# A nanobody against a cyanobacterial DUF192 protein

The starting design is a nanobody that lies mostly across loops of a DUF192 domain-containing protein from Cyanophyceae, using its three CDRs and a little framework. All structures and binding outcomes here are computed rather than measured.

Target sequence: MNRKFVKVFGLSLAIALLGCTPTPSVSAPPEPNEAIVAQAIDRPQSLPLTLQFEANGQTIRLEEARTPRQREIGLMFRRRLGANRGMLFTFDSVQPLRFWMRNTLIPLDMVFLRNGVIQGIVRSAPPCTTPTCPTYGPDAPSNQVIELRGGRAAELRLRVGQRLDIRPIE

Starting nanobody: QVQLVESGGGLVQPGGRLRLSCAASGFKFRRYTMQWYRQSPGTERELVAGIDSGDGLTDYGDSVKGRFTISRDNAKTTVYLEMNSLKPEDTATYYCSAWRSWRQYWGRGTQVTVSS

The two are predicted to dock like this:
């Protein structure tokens, strides 16, 4: 089995907040849903387009991954993702989120948000086919992540601190 | 309270060997992917080795493949990194990490110095 080592992008910014760190105040998150662990993931999912946002004069339509199973599958095995498409991952609480690219076939941008405000952007994370993969994400807590095709966040001129108005498709 | 405590770092001659340990507590250890990362001053933190929770499959960075071995002992809630044929470029702070369900925990790191 060929295994790849991938440098962890952006984690060198991990701030050692001495004495004043806003410790994630919640207890450790609940353990992952056991049903997800019990089922193999071997094919892509297709979720309804239910949400959208606008940036740089473009309208981006989103599939929404809300359940543990939908989030686990994500964009795995997807061979393409259109320039005006993405997937929104939603979480019930604000927490430091770490994503990986296991079983992805295309580079993706990851846009981490807290209640619609961009906290961090991972640009063109590479596909990963090994059993474990590098993880990505800002230290800042988030409750939403938008995945776009690699390079799209730059084309949309997305920046940390920007608010995206994520709303139902009309 | 989640804790990851690395040990076993130190100063070693080129060609030498070290064994790092990471003692874990405060979570269901056998459910987590365990990884070792390293970072030298002025560089990005890089993934060195990983071991999956379920079937224990391993992977390694290209620069350490064949020289390093990751293992885990679920009864002792400990992950290990056996480092052989050490080179000056392996000099770094080594960090233990645990990942599951979009959350990642980090140890404080242990220094490995390979003197040329």

Numbering runs sequentially along each chain, without an antibody scheme. One side of the interface holds the target's T130–T135 loop. Binder D59 lies against T130, P131 and T132, hydrogen bonding to the backbone and side chain of T132. Around it, binder T33 meets T132, L57 meets P131, framework L47 covers C133 and P134, and Q35 hydrogen bonds to the C133 backbone. Binder D52 adds a salt bridge to target R102.

CDR3 supplies the other side. Its W99, W102 and Q104 hydrogen bond to target R98, its R103 engages target Q95 and P96, and the W102 ring rests against target R71, E72, F91 and F99.

## The edge of CDR3 and the CDR2 face

Trial 1 makes R100→Y in the binder's CDR3, and the variant is predicted to bind far more weakly. The arginine has no steady target partner, and with tyrosine the complex has no reliable placement, so contacts do not explain the loss. The starting design remains the parent sequence.

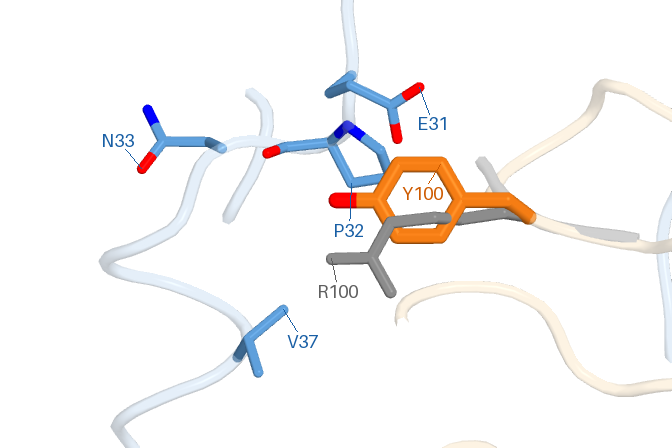
R100→Y overlaid on the parent pose near target E31, P32, N33 and V37, with the old side chain gray, the new one orange and target residues blue. Dashes in these pictures mark polar contacts in a single prediction; the discussion ignores those that don't recur across predictions.

Trial 2 pairs D52→R with D59→E in CDR2, and predicted binding is much weaker. No convincing complex emerges. Arginine puts a positive charge where aspartate paired with target R102, while glutamate lengthens the side chain that bonds to target T132. Either could be responsible.

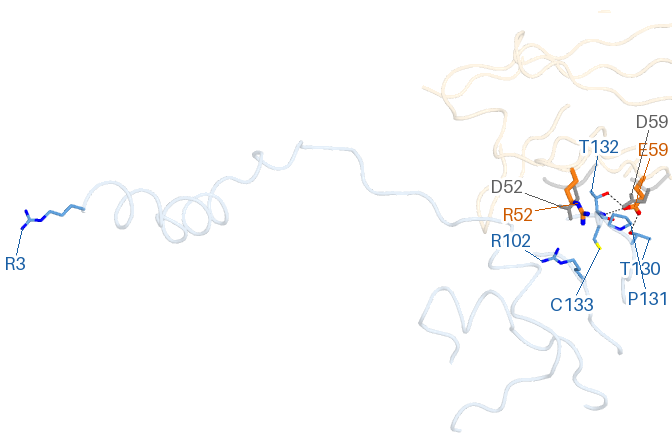
D52→R and D59→E with target R3, R102 and T130–C133.

With G50→N in CDR2, trial 3 is predicted to bind far more weakly. The glycine only grazes target T132, and the asparagine variant cannot be placed with confidence. The target loop may approach too closely to leave room for a side chain.

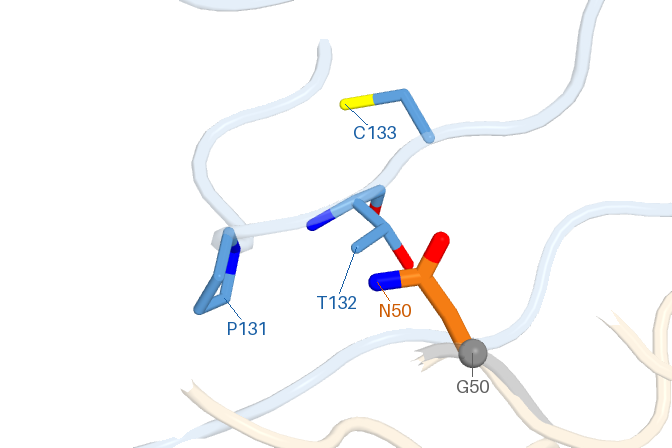
G50→N superimposed on the parent pose beside target P131, T132 and C133.

Trial 4 combines I51→V and T58→Q in CDR2 and is predicted to bind far more tightly. Before and after, binder position 51 just brushes target T132, and position 58 just brushes P131. The nanobody shifts, however, and its Q35 gains a hydrogen bond to T132. A smaller hydrophobe and a longer, unbranched polar residue may let CDR2 settle better against the loop, though their effects cannot be separated. Both enter the parent sequence.

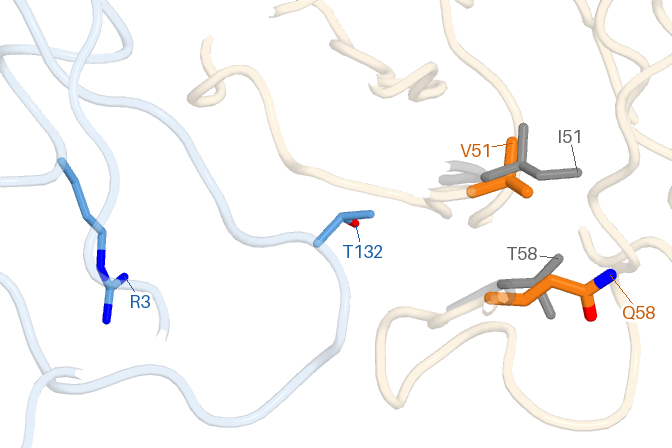
I51→V and T58→Q with target R3 and T132.

In trial 5, binder D59→Q weakens predicted binding sharply. Aspartate fits against target T130–T132 and bonds to T132, whereas glutamine yields no dependable pose. A short carboxylate accepts hydrogen bonds well from a backbone NH or a threonine hydroxyl, and a longer, neutral amide probably cannot reproduce that fit.

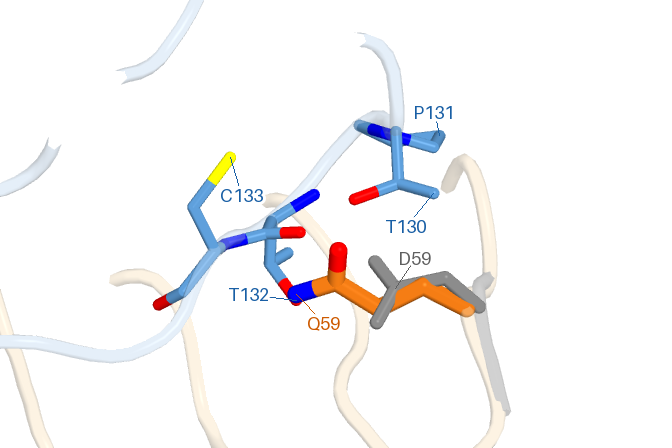
D59→Q laid onto the parent pose, with target T130–C133.

## CDR3 and the target's aromatic patch

Trial 6 introduces R100→N in CDR3, and the nanobody is expected to bind much more weakly. There is no lasting arginine contact to lose, yet the bound arrangement becomes uncertain. Since both an aromatic and a small amide fare badly here, arginine may contribute through its charge or the shape of CDR3.

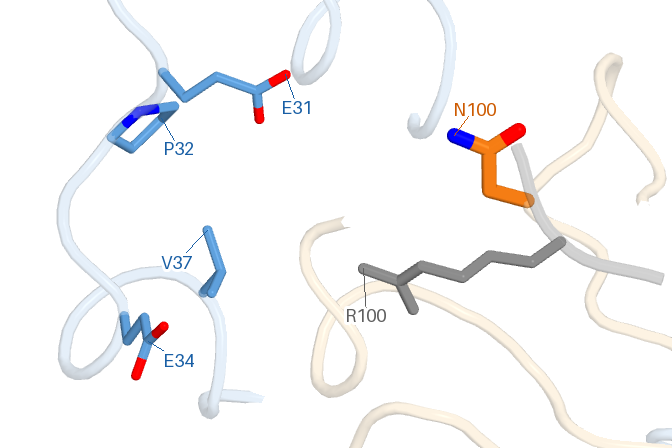
R100→N with target E31, P32, E34 and V37.

Trial 7, W102→M in CDR3, is predicted to bind more tightly. Methionine keeps the packing against target R71, F91 and F99 and the main-chain hydrogen bond with target R98, while the E72 contact disappears and the pose shifts. A flexible thioether may fit beside the phenylalanines more easily than a rigid indole. M102 is carried forward.

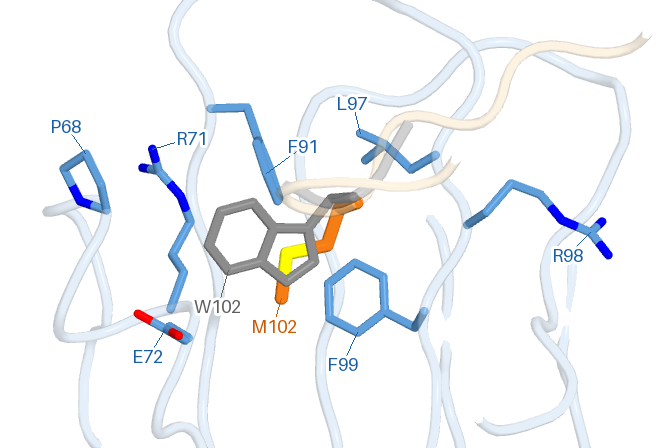
W102→M among target R71, E72, F91, R98 and F99.

Trial 8 joins D59→E in CDR2 to W99→F in CDR3, with a large loss in predicted binding. In the parent sequence, W99 lies against target W100 and T135 and hydrogen bonds to the R98 backbone. Phenylalanine lacks the indole NH donor, and glutamate may overreach target T132. The variant has no trustworthy pose, and neither substitution can be singled out.

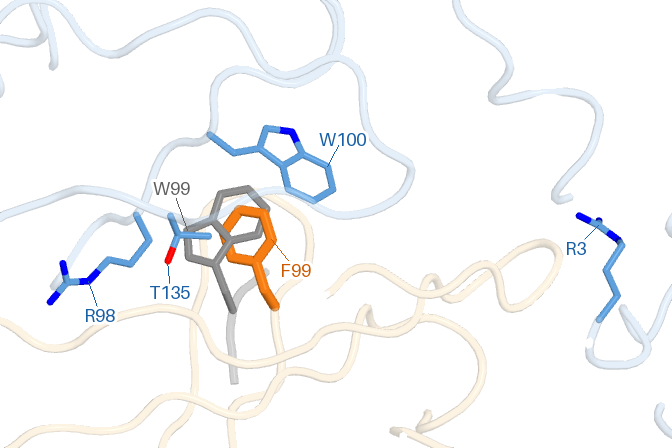
W99→F with target R3, R98, W100 and T135.

## CDR2 against the T132 loop

The CDR2 substitutions of trial 9, D55→S and D59→L, give a design predicted to bind far more weakly. Serine lightly touches target P131, where D55 had no regular contact. Leucine still meets target T130 and T132 but loses the P131 packing and the hydrogen bonds to T132. As the nanobody moves, its Q35 stops packing against T132 and its L47 leaves C133. The missing hydrogen bonds are the likelier cause, although D59→L is not tested alone.

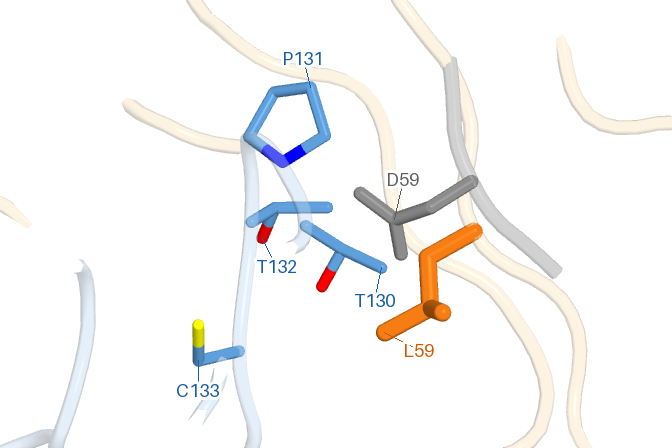
D59→L against target T130–C133.

Trial 10 makes G50→F and S53→N in CDR2, and computed binding falls steeply. S53 has no persistent target contact, G50 skims target T132, and the variant finds no well-defined pose. A phenyl ring could crowd the loop, but the asparagine may also contribute.

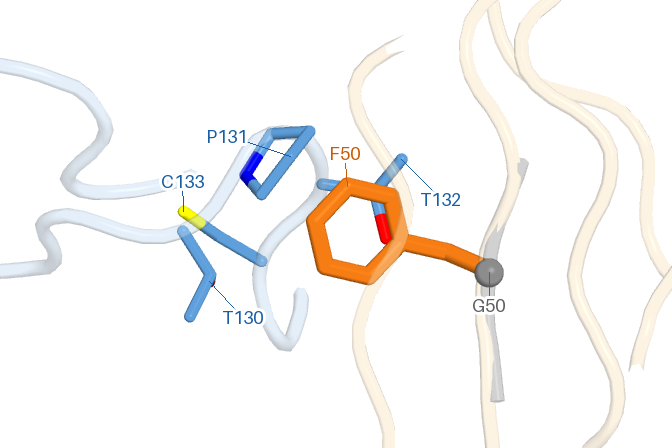
G50→F overlaid on the parent pose, with target T130–C133.

Binder G50→D, in trial 11, is likewise predicted to bind much more weakly. Glycine's glancing contact with target T132 gives way to an uncertain complex. Aspartate would plausibly add the cost of burying a charge to that of crowding.

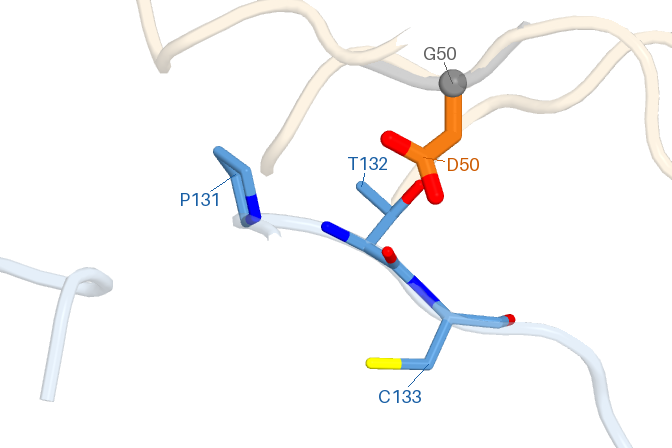
G50→D placed on the parent pose near target P131, T132 and C133.

## Around target R98 and T132

Trial 12 makes M102→Q in CDR3 and leaves predicted binding essentially unchanged. Glutamine retains the contacts with target F91 and F99 and the backbone bond with R98, but no longer packs against R71. The site seems to accept a flexible chain of this length whether polar or not. The parent sequence keeps methionine.

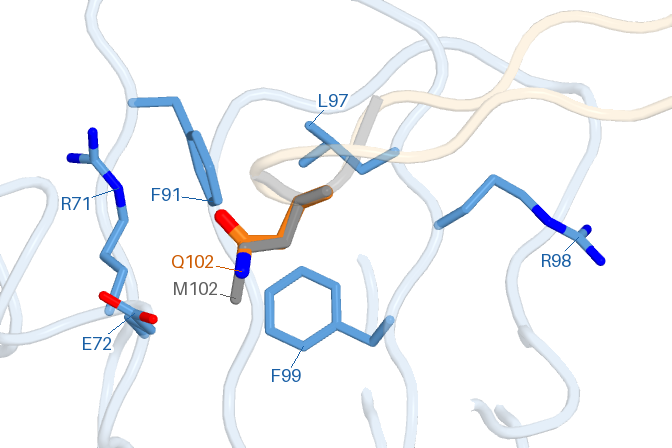
M102→Q with target R71, E72, F91 and L97–F99.

Trial 13 couples D59→Q in CDR2 with Q104→N in CDR3 and is predicted to bind far more weakly. Binder Q104 both touches and hydrogen bonds to target R98 and T135, which a shorter amide might not reach. No reliable pose shows whether that happens, and because D59→Q is already very costly alone, the effect of Q104→N remains open.

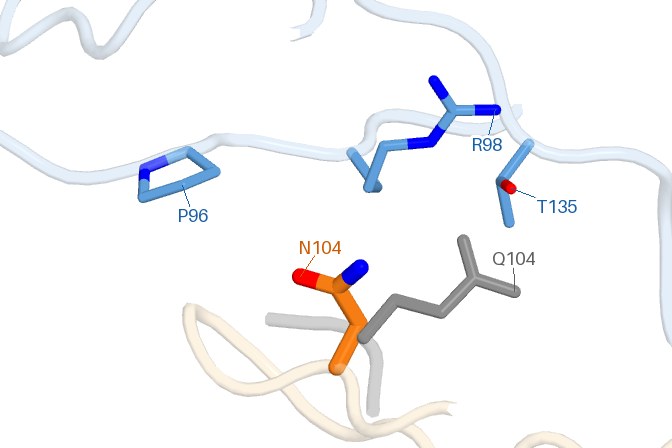
Q104→N superimposed on the parent pose, with target P96, R98 and T135.

In trial 14, Q35→M in CDR1 greatly weakens modelled binding. Glutamine rests against target T132 and hydrogen bonds to it and to the C133 backbone. Methionine, which gives no credible complex, has similar reach but no amide, suggesting that this position needs polar bonding as well as bulk.

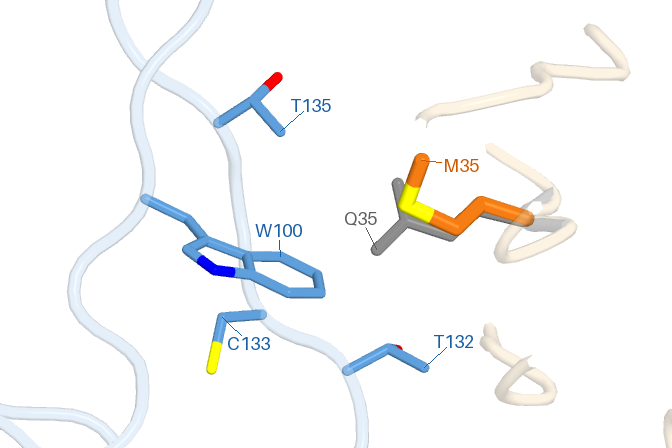
Q35→M laid onto the parent pose among target W100, T132, C133 and T135.

Trial 15 brings G50→S to CDR2, and the variant is predicted to bind far more weakly. Even this small side chain, replacing the glycine that brushes target T132, leaves the placement unresolved. Lack of room would fit every variant at this position, as would a backbone shape that depends on glycine.

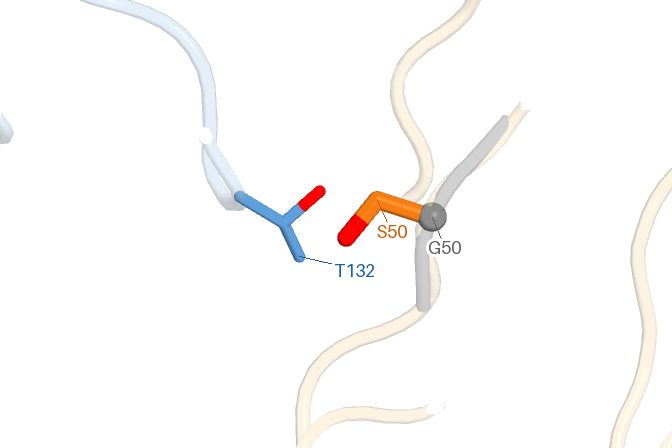
G50→S overlaid on the parent pose beside target T132.

## The interface as a whole

The best design carries I51→V, T58→Q and W102→M. It has a confidently modelled interface and is predicted to bind far more tightly than the start.

Final nanobody: QVQLVESGGGLVQPGGRLRLSCAASGFKFRRYTMQWYRQSPGTERELVAGVDSGDGLQDYGDSVKGRFTISRDNAKTTVYLEMNSLKPEDTATYYCSAWRSMRQYWGRGTQVTVSS

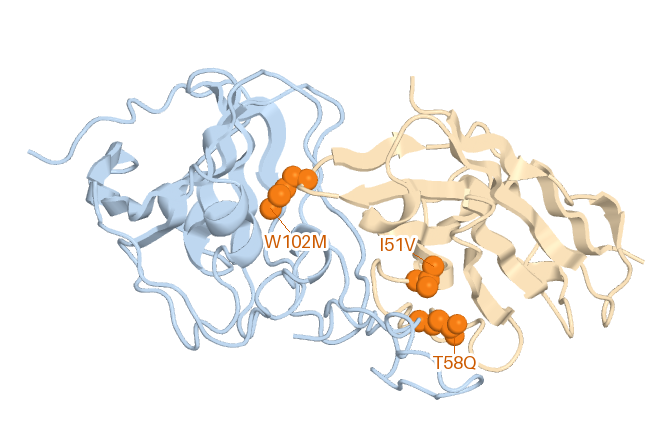
The whole final complex, with the target pale blue, the binder pale orange and the side chains changed by I51→V, T58→Q and W102→M as orange spheres.

At the target's T130–T135 loop, the predictions favor a close, polar fit: aspartate at binder position 59, glutamine at 35 and glycine at 50, surrounded by packing from binder T33, L47 and L57. Binder V51 and Q58 are favored as a pair, apparently for an indirect effect. The initial salt bridge from binder D52 is no longer among the final contacts.

Around target R98, they favor a flexible, medium-length residue at binder position 102, with methionine ahead of tryptophan and glutamine about level with methionine. Binder W99, R103 and Q104 supply hydrogen bonds and packing, though none is varied alone, and binder R100 is worth keeping despite having no steady partner. Above all, the predictions argue against adding a side chain at binder position 50, lengthening or neutralizing D59, or removing the amide of Q35.